The target is a bacterial TipAS antibiotic-recognition domain-containing protein.

Target sequence: MTLQDSASEYLEQCRQALTVEQTKSLAETKNWSHVDKTRTHIDWDVLYKELTPLIDSSFPASPEVQAIITRHYSIASRFYLPSQKAYIGMALFYRDNPDMKVFHNAYHPKMVDFLSEAIFYYASRNL

Starting antibody Fv, with heavy (H:) and light (L:) chains each numbered sequentially: VH: QVQLVQSGAEVKKPGASVKVSCKAFGYRFISYVMHWVRQAPGQGLEWVGWIIPFLGITNYAQKFQGRVTMTRDTSISTAYMELSRLRSDDTAVYYCARQMPYFSALDIWGQGTMVTVSS VL: DIQMTQSPSSVSASVGDRVTIACRASESSNNGLNWYQQRPGKAPQLLIYATPFLHSGVPSRFSGSGSGTDFTLTINSLQPEDFATYYCQQDYEDTFTFGGGTKLEIK

All structures and binding effects here are model predictions, so experiments might tell a different story.

Q: Should the variant with H:V33Y and H:Y102R bind worse than its parent, the starting design?

A: Yes, it is predicted to bind far worse. H:Tyr102, in CDR-H3, hydrogen-bonds to target Gln22 and nestles against Trp32, Trp44 and Phe79. Arginine reaches the same rings but loses the hydrogen bond, and its charge probably suits such greasy surroundings poorly. H:Tyr33 touches target Leu26 as valine did, though its bulk may explain why nearby CDR-H2 loses contacts. Either edit could be responsible, and neither is kept.

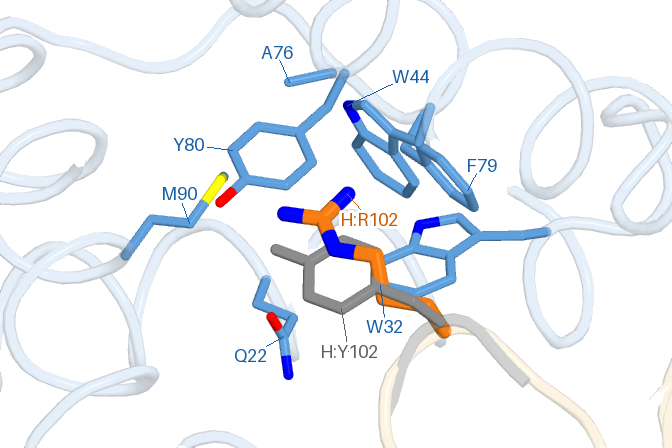
H:Y102R beside target Gln22, Trp32, Trp44 and Phe79, with the old side chain gray, the new one orange and target residues blue. The close-ups each come from a single predicted structure, whose polar contacts are dashed; the text follows the consensus of the predictions, so the two can differ.

Q: True or false: H:L55I with H:R98T would boost affinity?

A: False; predicted affinity stays level. Isoleucine rests against target Thr23 just as H:Leu55 does, a swap between similar nonpolar shapes. H:Arg98 only grazes target Asn97 in this parent, so little is lost when threonine makes no lasting contact. The parent stays.

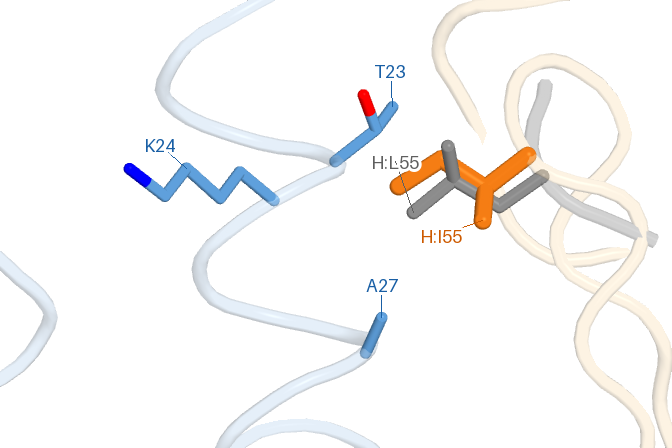
H:L55I near target Thr23, Lys24 and Ala27.

Q: Would the H:Y102F variant bind more weakly than the parent, or more strongly?

A: Probably neither; the predictions are roughly equal. Removing the hydroxyl ends the hydrogen bond to target Gln22, while the ring stays against Trp32 and Phe79 and trades Trp44 for Met90. This suggests that the ring matters more than the hydroxyl. The parent keeps its tyrosine.

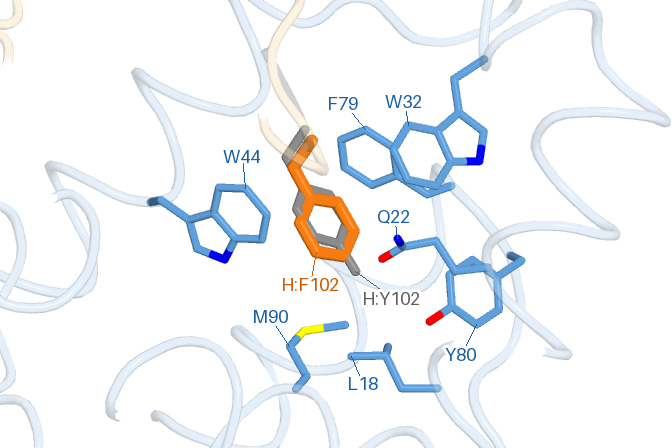
H:Y102F among target Gln22, Trp32, Trp44, Phe79 and Met90.

Q: Does pairing H:I57E with L:N30D favor or disfavor binding?

A: It does neither in the model. H:Glu57 leans on target Ala27, which isoleucine only brushes. L:Asp30 stays against target Asp36, but now places one negative charge beside another and lacks the backbone hydrogen bond that L:Asn30 makes to target Lys37. A gain and a loss may cancel, or both may be minor. Neither edit carries forward.

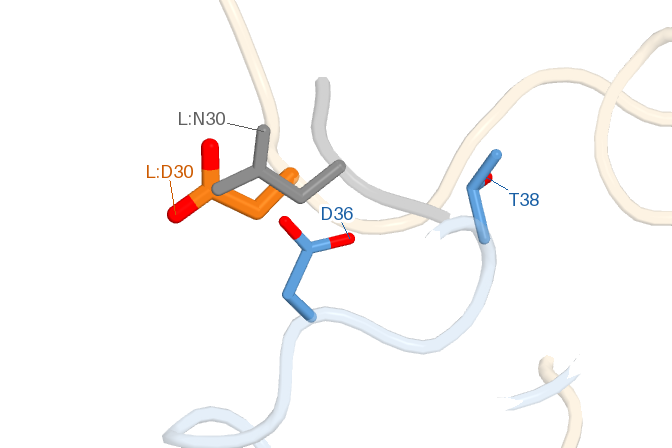
L:N30D beside target Asp36 and Thr38.

Q: Is complex formation favored or disfavored by H:Y32F?

A: Favored, according to the prediction. H:Tyr32, in CDR-H1, lies against target Phe93 and hydrogen-bonds to Asn97. Phenylalanine keeps the ring contact and gives up that bond. Elsewhere, target Thr38 switches its hydrogen bond from the backbone of L:Gly32 to that of L:Ala50. The contacts don't clearly explain the gain, though stripping water from the hydroxyl may cost more than its bond repays. This variant becomes the parent.

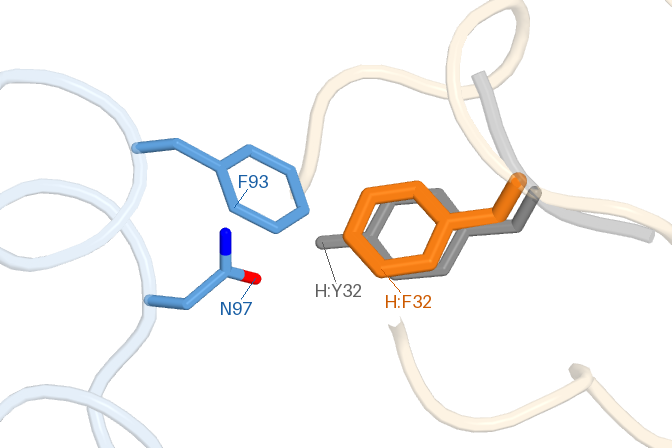
H:Y32F next to target Phe93 and Asn97.

Q: How does L:N31S with L:H55K rate: helps, hurts or neutral?

A: It helps predicted binding. The smaller L:Ser31 preserves asparagine's hydrogen bond to target Lys37 with less packing against it. Neither L:His55 nor L:Lys55 holds a steady contact, but nearby L:Phe53 gains one with target Thr38. The light chain may simply sit more comfortably, although the credit can't be divided. Both edits join the parent.

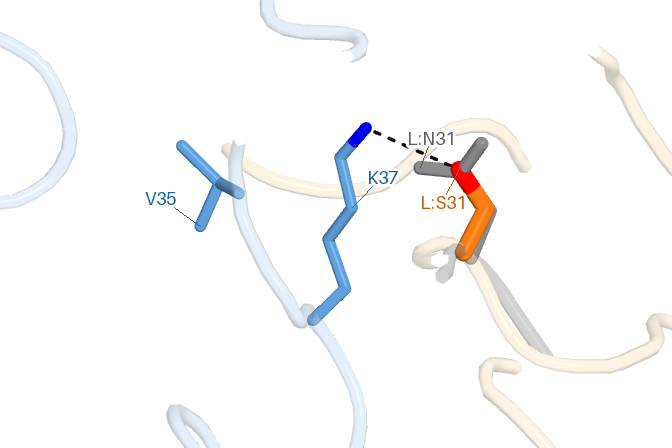
L:N31S near target Val35 and Lys37.

Q: Should the variant with H:R28E and H:F103E bind worse than the parent?

A: No, it is expected to bind about the same. H:Arg28 forms a salt bridge with target Glu12 and a hydrogen bond with Thr19; glutamate exchanges these for a backbone hydrogen bond to target Asn97. H:Phe103 lies against target Lys37 and His41, whereas H:Glu103 leaves the lysine and hydrogen-bonds to the histidine. New polar contacts plausibly offset those lost. The parent is unchanged.

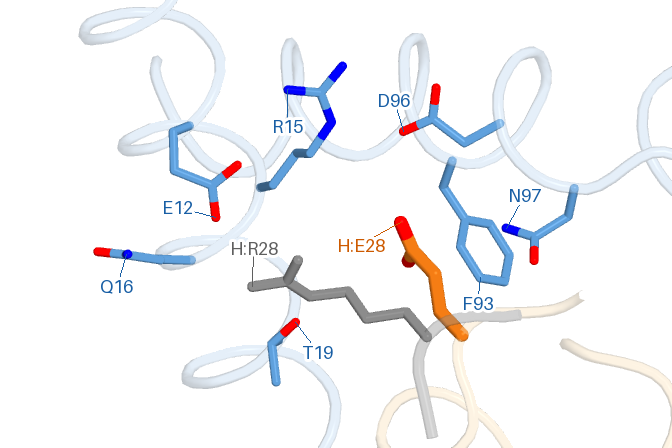
H:R28E with target Glu12, Arg15, Thr19 and Asn97.

Q: True or false: H:F32Y with L:S56M would raise affinity?

A: False; computed affinity holds steady. The restored H:Tyr32 only skims target Phe93 and Asn97, giving up phenylalanine's firmer packing. L:Ser56 hardly reaches target Val102, while methionine settles against Pro98, Asp99 and Val102. That added packing may compensate for the tyrosine, but the binder also shifts position, which clouds the comparison. Neither edit is kept.

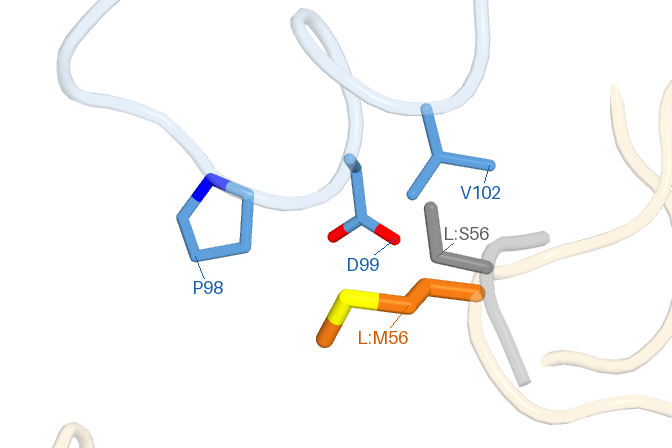
L:S56M near target Pro98, Asp99 and Val102, with the old binder laid onto the new pose.

Q: Would H:R98K with L:F96N make binding weaker or stronger?

A: Weaker, the model predicts. In this parent H:Arg98 forms a salt bridge with target Asp99, and lysine fails to hold it despite having the same charge. Arginine's longer reach and forked tip may be needed. The earlier variant containing H:R98T had no such bridge to lose. However, L:Asn96 also gives up phenylalanine's faint touch on target Asn31, and H:Trp50 loses its contact there, so either edit could be at fault. The parent stands.

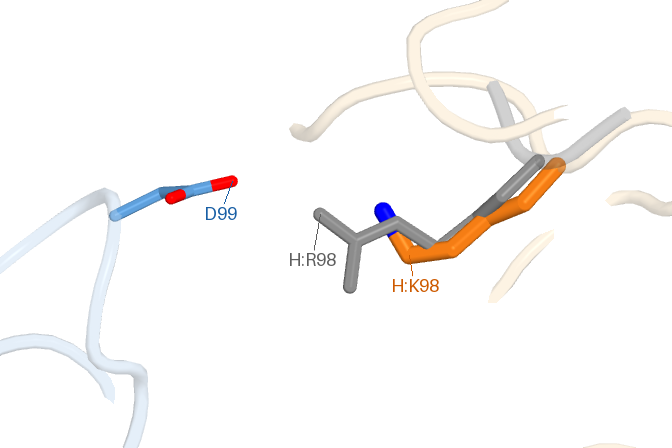
H:R98K beside target Asp99.

Q: Does H:Y102I together with H:D107N favor or disfavor binding?

A: It disfavors predicted binding. Of tyrosine's aromatic partners on the target, Trp32, Trp44 and Phe79, isoleucine retains only Phe79. H:D107N looks helpful locally, replacing a like-charge encounter with target Asp99 by a hydrogen bond. The missing ring is therefore the likelier cause, though untested alone, and contacts with target Asn31, Thr38 and His41 also drop away. Both edits are set aside.

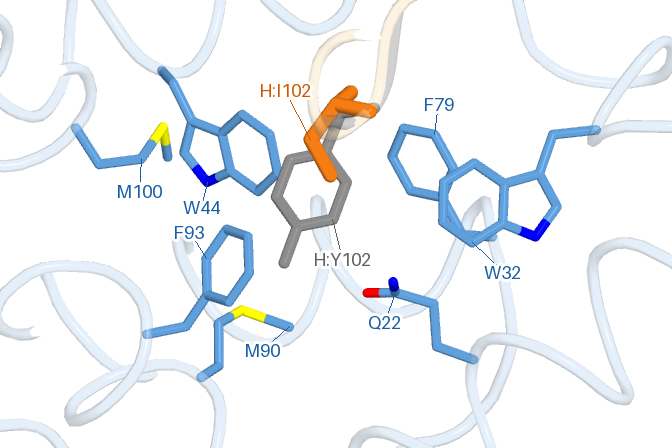
H:Y102I among target Trp32, Trp44, Phe79 and Met90.

Q: Is complex formation favored or disfavored by H:R28G with L:S56G?

A: Neither; modeled formation is essentially unaffected. H:Gly28 loses arginine's links to target Glu12 and Thr19 and makes a backbone hydrogen bond to Asn97. L:Gly56 loses only a glancing contact with target Val102. As with H:R28E, the salt bridge seems dispensable, perhaps because water competes well for those charges. The parent carries on unchanged.

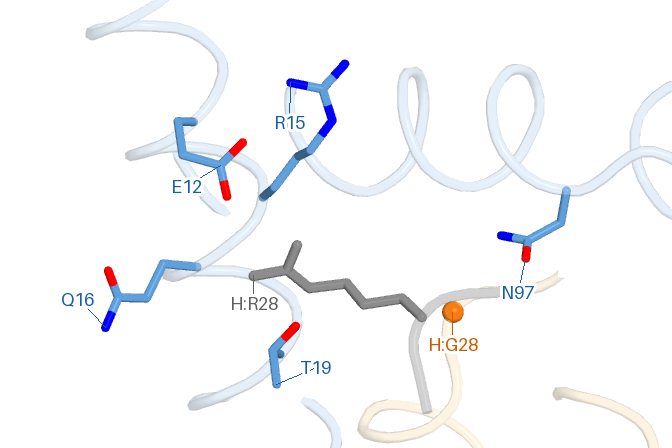
H:R28G near target Glu12, Thr19 and Asn97.

Q: How does H:Q99E with H:Y102F rate: helps, hurts or neutral?

A: It hurts predicted binding. H:Gln99 hydrogen-bonds to target Asn31, which glutamate scarcely contacts. H:Phe102 keeps tyrosine's aromatic partners, and that edit was neutral alone in an earlier parent. Suspicion thus falls on H:Q99E, which replaces an amide able to donate hydrogen bonds with a charged acceptor. Contacts also rearrange elsewhere, but even a new salt bridge from L:Lys55 to target Asp99 doesn't rescue the variant, and it is dropped.

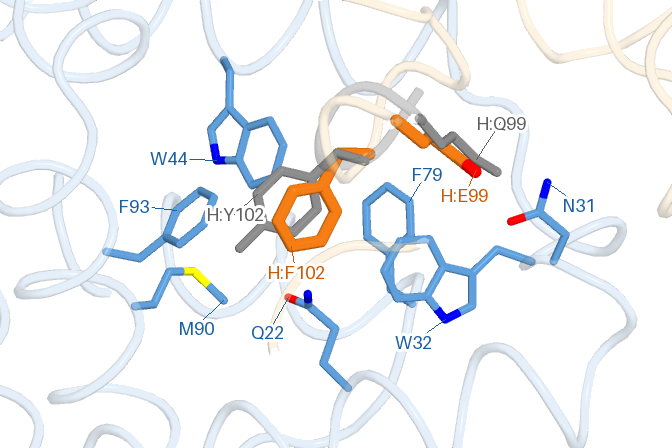
H:Y102F and H:Q99E with target Asn31, Trp32, Trp44 and Phe79.

Q: Should the variant with H:S31D and L:D91Q bind worse than the parent?

A: No, it is predicted to bind better. H:Asp31 retains serine's hydrogen bond to target Thr19 and the backbone bond to Gln22, and adds packing against Phe93. L:Asp91 formed a salt bridge with target Lys37 at the start but only grazes it in this parent. Glutamine instead hydrogen-bonds to the target backbone at Lys30 and Asn31, a loop that its longer, neutral side chain seems to suit. Either edit may supply the gain, and both enter the parent.

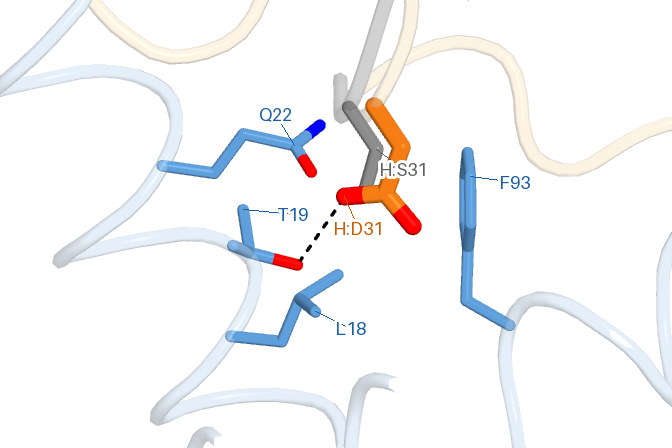
H:S31D beside target Thr19, Gln22 and Phe93.

Q: True or false: H:H35S would boost affinity?

A: False; expected affinity stays level. H:His35 makes only marginal contact with target Asn31, and serine makes none that lasts. Some contacts fade elsewhere, including that of L:Asn30 with target His34, at no evident cost. The parent keeps its histidine.

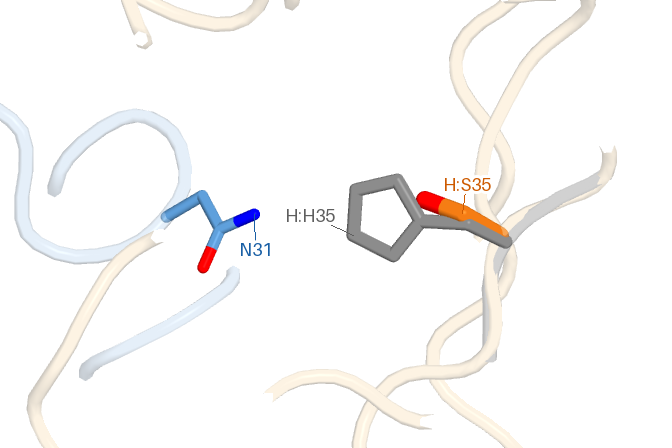
H:H35S near target Asn31.

The best design overall carries H:S31D, H:Y32F, L:N31S, L:H55K and L:D91Q. It is predicted to bind far better than the start, with a confidently modeled interface.

Final sequence: VH: QVQLVQSGAEVKKPGASVKVSCKAFGYRFIDFVMHWVRQAPGQGLEWVGWIIPFLGITNYAQKFQGRVTMTRDTSISTAYMELSRLRSDDTAVYYCARQMPYFSALDIWGQGTMVTVSS VL: DIQMTQSPSSVSASVGDRVTIACRASESSNSGLNWYQQRPGKAPQLLIYATPFLKSGVPSRFSGSGSGTDFTLTINSLQPEDFATYYCQQQYEDTFTFGGGTKLEIK

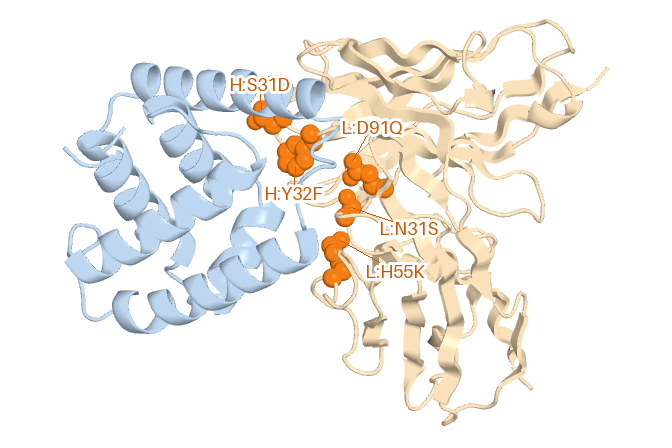
The final complex, with the target pale blue, the binder pale orange and side chains that differ from the start as orange spheres.

So what does this target want? The predictions favor an aromatic ring at H:102, tyrosine or phenylalanine, against the target's Trp32, Trp44 and Phe79 cluster. They also prefer phenylalanine to tyrosine at H:32, beside target Phe93. Nonpolar H:Ile52, H:Phe54 and H:Leu55 cover the target helix around Thr23, with isoleucine tolerated at H:55.

Along the target's loop, neutral amides appear best: H:Gln99 for Asn31, and L:Gln91 for the backbone at Lys30 and Asn31. The favored design also has H:Asp31 bonding to target Thr19, a small L:Ser31 bonding to target Lys37, and H:Arg98 pairing with target Asp99. All of these polar preferences rest on paired edits. H:28, H:35 and L:56 look forgiving.

The predictions argue against arginine or isoleucine at H:102, glutamate at H:99 and lysine at H:98, bearing in mind that each came with a second edit that may share the blame.